# Nanobody designs against a HicB-like antitoxin

The target is HicB-like antitoxin of toxin-antitoxin system domain-containing protein.

Target sequence: MKFPIAIHKDKGSDYGVIVPDFPGCHSWGETIELALTNTIEAIELWVESAIEGGMSVEFKPSTVESLRQNPDYVDAIWAMVDVDPSERAH

Starting nanobody: EVQLVESGGGVVQPGRSLRLSCAASGFTRSLYVLHWVRQAPGKGLEWIGNIFGSFPAEYNPSLKSLVTISRDDSTNTLYLQMNSLRAEDTAIYYCARSEPRVPPFNFLGFYWGKGTLVTVSS

All structures and mutation effects described here come from computational prediction, not measurement.

## Design 1: F to S at position 55, E to K at position 58

In the binder's CDR2, F55 rests against target A6, H8, I18 and Y73, and E58 against target I18, P23 and G24. For this variant, the predicted strength of binding shrinks, so the starting sequence remains the current lead. No reliable binding geometry emerges, leaving it unclear whether the lost ring or the reversed charge matters more.

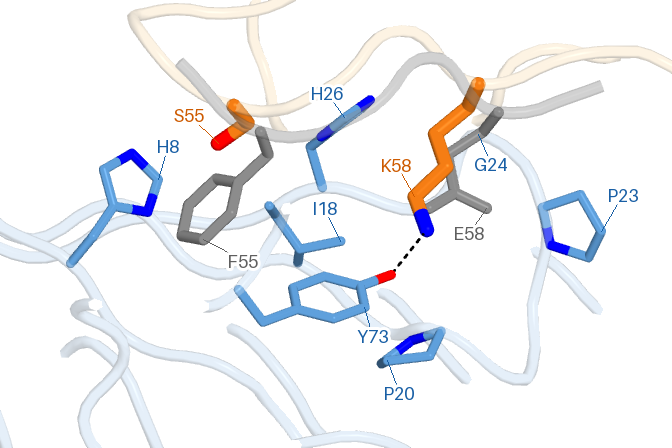
F to S at position 55 and E to K at position 58 (old side chains gray, new orange), with target H8, I18 and H26 in blue. The close-ups each come from a single predicted structure, whose polar contacts are dashed; the text follows the consensus of the predictions, so the two can differ.

## Design 2: P to Y at position 56, L to I at position 108

Binder P56 touches target D72 and Y73, while L108 in CDR3 has no lasting contact. Predicted engagement with the target intensifies greatly, and this design becomes the current lead.

Y56 meets the same two residues, and I108 still has no stable partner. Binder L31 gains target D14 and binder F52 gains target V17 and I18, although binder N50 loses its hydrogen bonds and F55 leaves target A6. Replacing a rigid proline may let CDR2 settle differently, but an indirect contribution from I108 is possible.

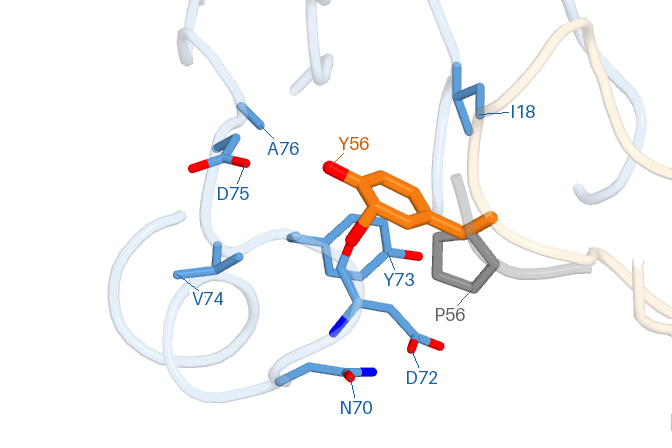
P to Y at position 56, with target I18, D72 and Y73.

## Design 3: F to W at position 55, Y to G at position 56

Binder F55 now lies on target H8, G16 and I18, and Y56 on target D72 and Y73. The substitutions are roughly neutral for predicted affinity, and neither is kept. W55 reaches target K9 and hydrogen-bonds to D10, while G56 only grazes target I18 and D72. A gain from the larger ring may offset the loss of its neighbor's side chain.

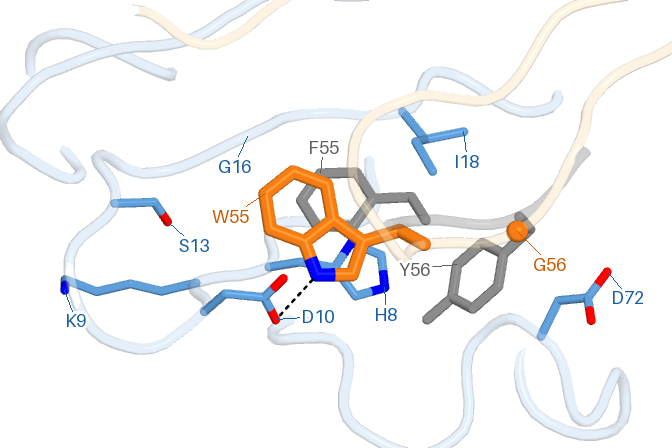
F to W at position 55 and Y to G at position 56, with target H8, D10 and D72.

## Design 4: F to W at position 55, R to L at position 101

Binder F55 contacts target H8, G16 and I18; R101 in CDR3 touches target S27 and forms a salt bridge with E41. Predicted binding is higher, making this the current lead.

W55 keeps the phenylalanine's partners and adds target K9 and D10, with a hydrogen bond to D10 that suits the indole NH. L101 retains target S27 but gives up the salt bridge. Tryptophan's wider reach, with Y56 now retained beside it, is a plausible cause, though neither mutation is tested alone.

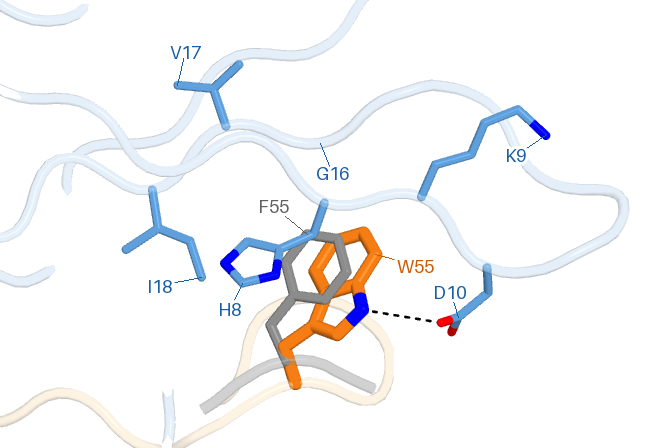
F to W at position 55, with target H8, K9, D10 and I18.

## Design 5: V to I at position 33, L to F at position 101

Binder V33 in CDR1 sits against target H26, and L101 against target S27. Modelled binding strength shrinks sharply, and the current lead stays. I33 keeps its partner, while F101 adds target W28, N38 and A42 and a backbone hydrogen bond with H26. These added contacts do not explain the decline.

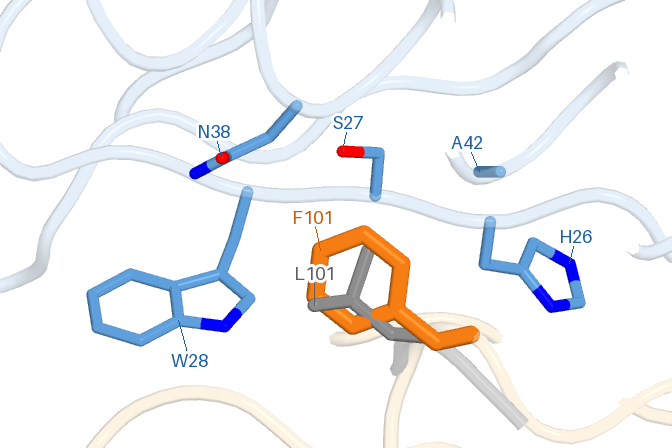
L to F at position 101, with target H26, W28 and N38.

## Design 6: Y to P at position 56, F to P at position 105

In the current lead, Y56 hydrogen-bonds to target H8 and also touches I18, D72 and Y73. F105 in CDR3 covers target W46, S49 and A50 on a helix, plus the target's M55. Predicted engagement fades markedly, and both mutations are dropped.

P56 loses target H8 and I18, P105 loses target W46, and binder S54 and W55 lose their hydrogen bonds to target D10. The prolines probably cost packing surface and may also constrain both loops.

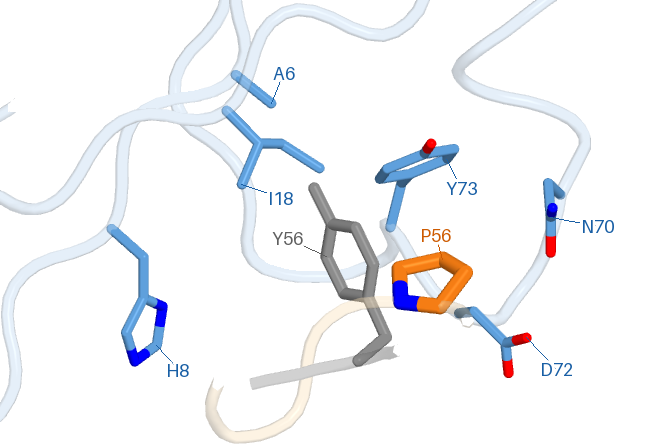
Y to P at position 56, with target H8, D72 and Y73.

## Design 7: W to E at position 55, E to F at position 58

Binder W55 spans target H8 through D10, G16 and I18, while E58 hydrogen-bonds to target H26 and the G24 backbone. The substitutions greatly reduce predicted affinity and are not kept. E55 gives up the ring's contacts and sits near the similarly charged target D72. F58 fits against the target without either hydrogen bond. Repulsion and lost polar pairing may both contribute.

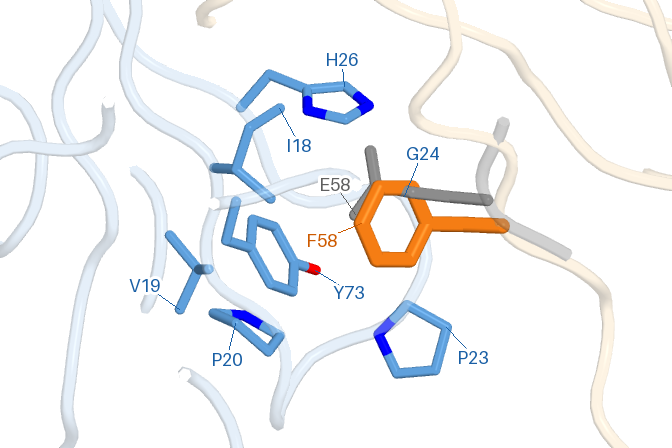
E to F at position 58, with target I18, G24 and H26.

## Design 8: Y to R at position 56, Y to L at position 59

Binder Y56 links target H8 and I18 with D72 and Y73, whereas Y59 only brushes target P23. Computed binding is lower, so the current lead holds. L59 remains peripheral, and R56 forms a salt bridge with target D72 but leaves H8 and I18. The new charge pair apparently fails to offset what the two tyrosines provided.

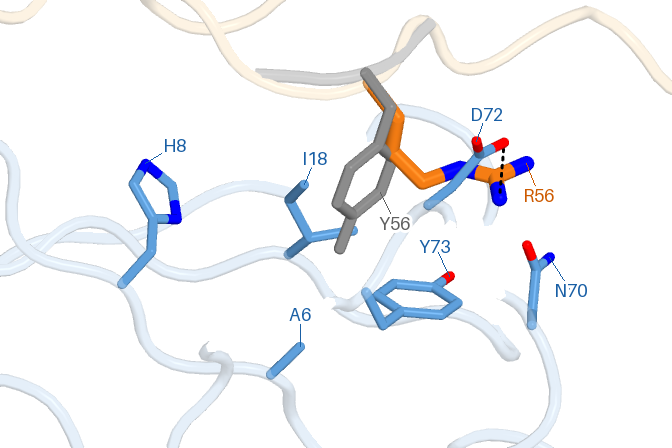
Y to R at position 56, with target H8, D72 and Y73.

## Design 9: L to N at position 31, Y to R at position 59

Binder L31 in CDR1 leans on target D14, and Y59 skims target P23. Predicted binding strength shrinks substantially, and the design is set aside. N31 shifts to target W28, R59 finds no stable partner, and binder Y56 loses its hydrogen bond to target H8. These modest changes do not readily explain so large a drop.

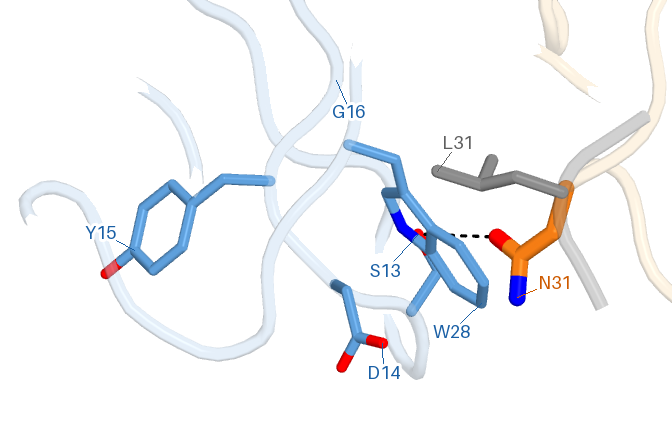
L to N at position 31, with target D14 and W28.

## Design 10: Y to P at position 56, I to A at position 108

Binder Y56 contacts target H8, I18, D72 and Y73; I108 has no consistent contact. Modelled engagement fades steeply, leaving the current lead in place. P56 retains only target D72, binder L31 loses target D14, and binder F52 loses target G16 and I18. This partly reverses design 2 and again suggests that proline seats CDR2 poorly, although position 108 also changes both times.

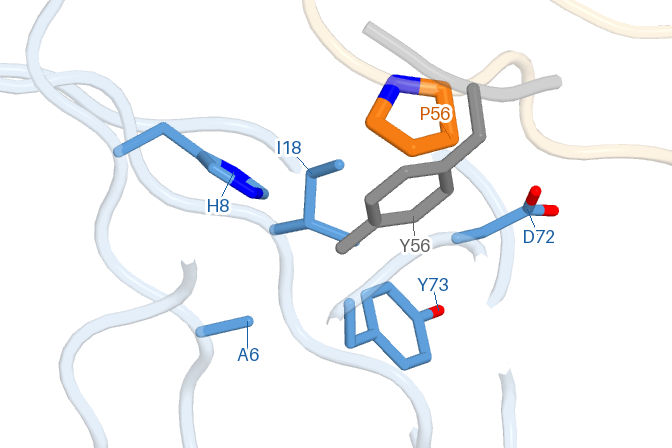
Y to P at position 56, with target H8, I18 and D72.

## Design 11: Y to F at position 56, L to H at position 101

Binder Y56 hydrogen-bonds to target H8, and L101 touches target S27. The substitutions strongly reduce expected affinity and are discarded. F56 loses target H8, H101 makes only glancing contact with target H26 and L45, and binder framework residue W47 leaves target P23 and G24. Either the missing hydroxyl or a disturbance around CDR3 could contribute.

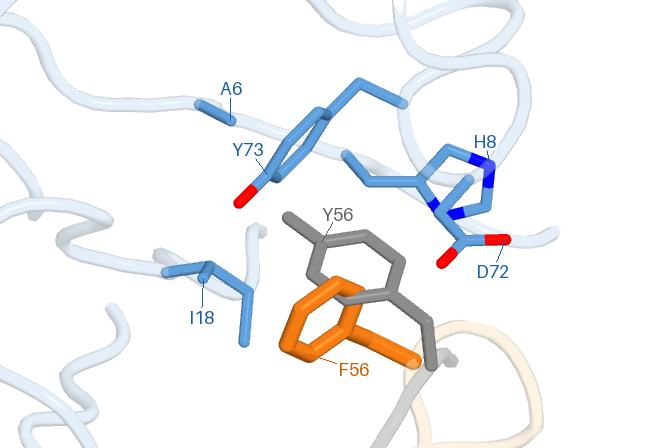
Y to F at position 56, with target H8, I18 and Y73.

## Design 12: Y to L at position 56, F to M at position 105

Binder Y56 reaches from target H8 to Y73, and F105 covers the target helix around S49. Predicted binding is about steady, and the current lead is retained. L56 keeps target I18, D72 and Y73, while M105 keeps target S49, A50 and M55. Sizeable hydrophobic side chains seem sufficient here, even without the rings' contacts to target H8 and W46.

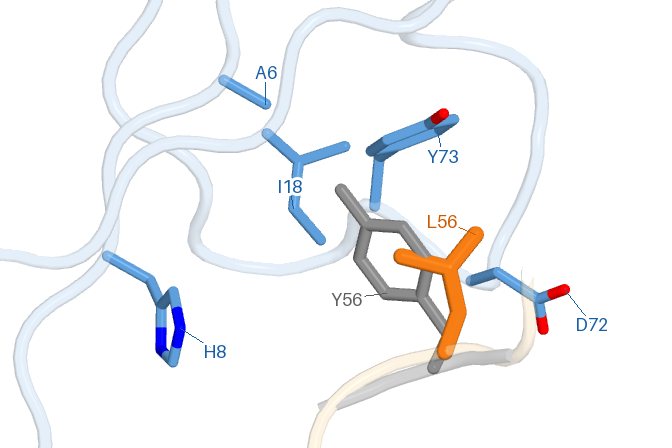
Y to L at position 56, with target I18, D72 and Y73.

## Design 13: Y to G at position 56, F to A at position 105

Binder Y56 lies across target H8, I18, D72 and Y73, and F105 across target W46, S49, A50 and M55. Computed binding strength shrinks, and neither mutation is kept. G56 scarcely reaches target D72, A105 touches only target S49, and binder W55 loses target K9 and D10. The small residues probably leave both patches underfilled.

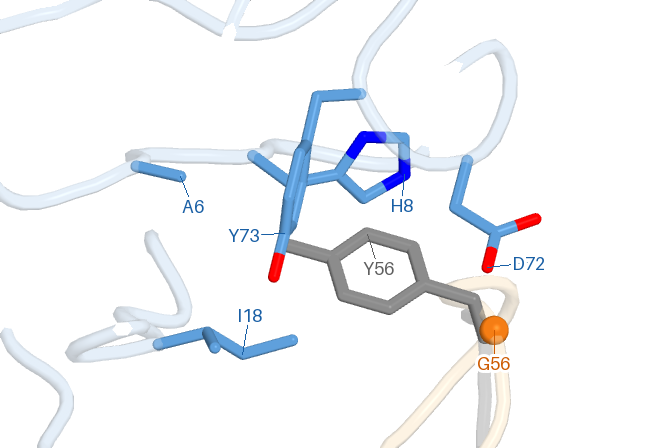
Y to G at position 56, with target I18, D72 and Y73.

## Design 14: V to I at position 33, F to T at position 105

Binder V33 contacts target H26, and F105 the largely nonpolar patch around target A50. Predicted engagement fades sharply, so the current lead stands. I33 keeps its contact, but T105 makes only a hydrogen bond to target S49, and binder W47 loses target P23 and G24. One polar bond seems a poor exchange for broad packing, though I33 may share responsibility.

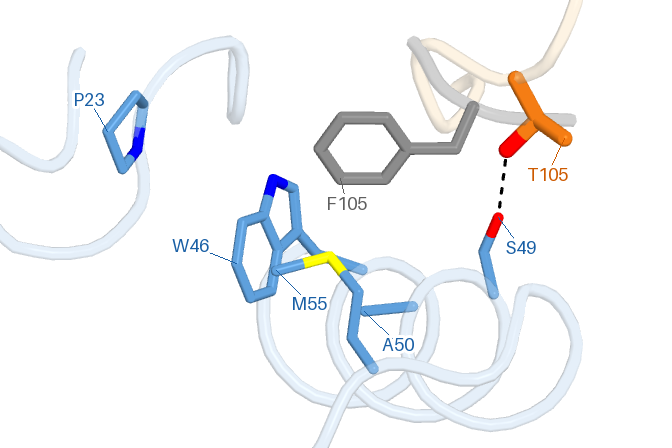
F to T at position 105, with target W46, S49 and M55.

## Design 15: P to V at position 104, F to N at position 105

Binder P104 touches target G24 and shares target W46 with its neighbor F105. The substitutions greatly reduce modelled affinity and are not adopted. V104 keeps only target G24, and N105 only hydrogen-bonds to target S49. With neither reaching target W46, lost hydrophobic cover on the helix is a likely cause.

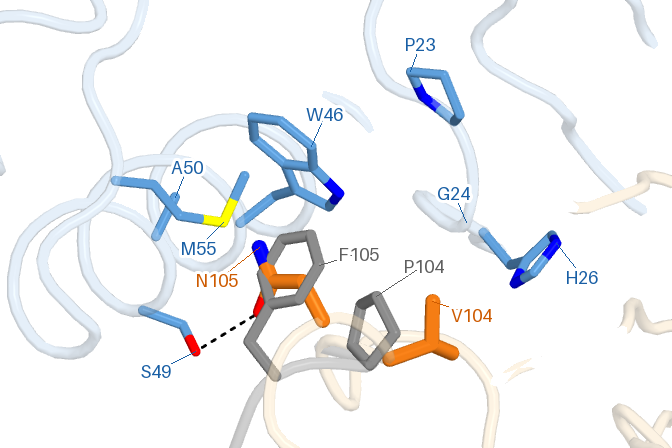
P to V at position 104 and F to N at position 105, with target G24, W46 and S49.

## Design 16: P to V at position 100, F to I at position 105

Binder P100 rests on target W28, and F105 on the target's helix and M55. Predicted binding is much lower, and the current lead stays. V100 adds target H26 and S27, I105 loses target M55, and binder W55 loses target K9 and D10. Hydrophobicity alone appears insufficient: isoleucine's branched shape or the loss of proline's rigidity may alter how CDR3 sits.

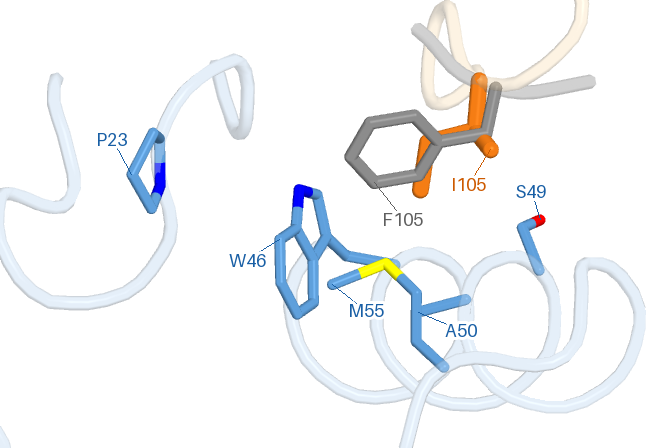
F to I at position 105, with target W46, A50 and M55.

## Design 17: W to L at position 55, Y to H at position 56

Binder W55 and Y56 hydrogen-bond to target D10 and H8, respectively, and both touch target I18. Expected binding strength persists at about the same level, and the current lead is unchanged. L55 holds target H8 and I18, while H56 contacts target D72 and hydrogen-bonds to Y73. Retained packing and the new bond may compensate for the lost contacts.

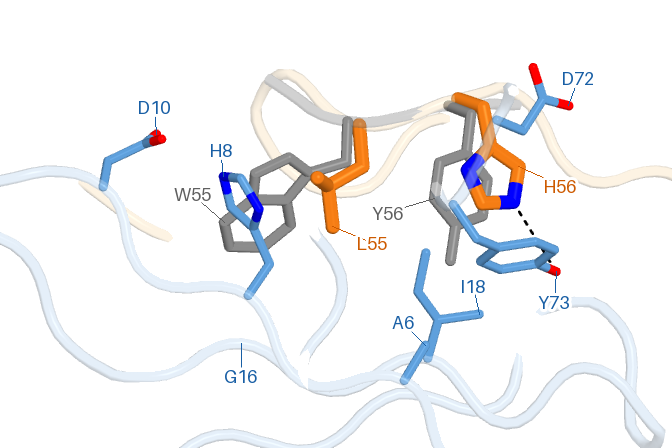
W to L at position 55 and Y to H at position 56, with target H8, I18 and Y73.

## Design 18: L to F at position 31, V to T at position 33

Binder L31 touches target D14, and V33 touches target H26. Predicted engagement fades, and both mutations are dropped. F31 spreads onto target Y15, G16 and W28, and T33 adds a hydrogen bond to target H26, while binder W55 loses target K9. The mostly richer contacts offer no clear explanation.

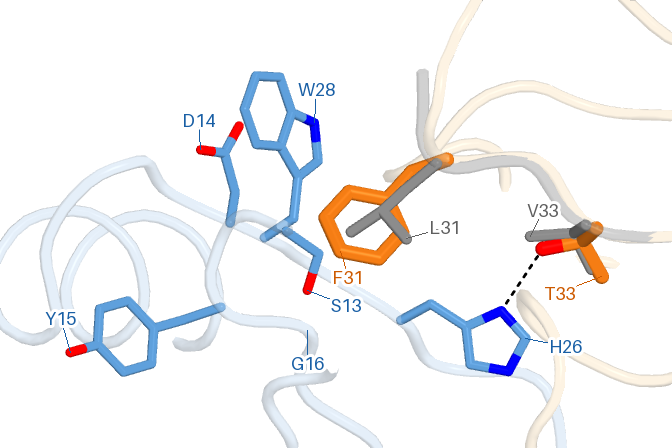
L to F at position 31 and V to T at position 33, with target D14, H26 and W28.

## Design 19: V to I at position 33, W to V at position 55

Binder V33 meets target H26, and W55 covers target H8 through D10, G16 and I18. The substitutions reduce predicted affinity and are not kept. I33 retains its partner, but V55 merely grazes target D72, and binder Y56 loses its hydrogen bond to target H8. Valine is probably too short for this site, although I33 could also contribute.

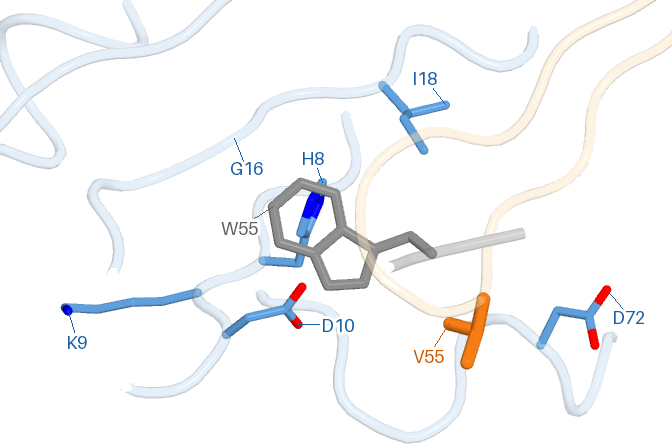
W to V at position 55, with target H8, D10 and D72.

## The final sequence

Design 4 is the best overall, with far stronger predicted binding than the start and moderate confidence in its modelled interface. It carries F to W at position 55, P to Y at position 56, R to L at position 101 and L to I at position 108.

Final nanobody: EVQLVESGGGVVQPGRSLRLSCAASGFTRSLYVLHWVRQAPGKGLEWIGNIFGSWYAEYNPSLKSLVTISRDDSTNTLYLQMNSLRAEDTAIYYCARSEPLVPPFNFIGFYWGKGTLVTVSS

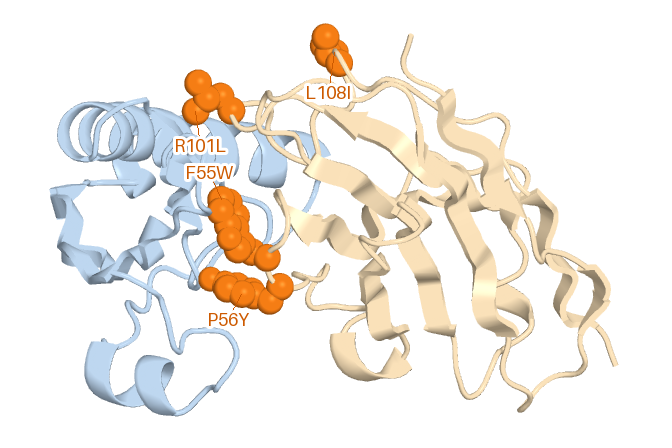
The final complex, with the target pale blue, the binder pale orange and side chains that differ from the start as orange spheres.

## What this target wants from a binder

The predictions favor substantial side chains in both CDR2 and CDR3, although paired mutations make each individual preference an inference. Binder position 55 favors a large hydrophobic residue on target H8 and I18, with W also reaching target D10. Position 56 favors Y against target D72 and Y73. Position 105 favors F across the target's helix and M55. Two alternative pairs roughly preserve predicted affinity: binder L55 with H56, and L56 with M105.

Around these anchors, the predictions favor keeping binder E58 as a polar partner for target G24 and H26, aliphatic residues L31, V33, L101 and I108, and prolines at 100 and 104. They disfavor designs with small or acidic residues at 55, P or R at 56, I at 33, and small, polar, beta-branched or proline residues at 105. An extra contact, hydrogen bond or salt bridge does not by itself signal better predicted binding, especially when it displaces existing packing.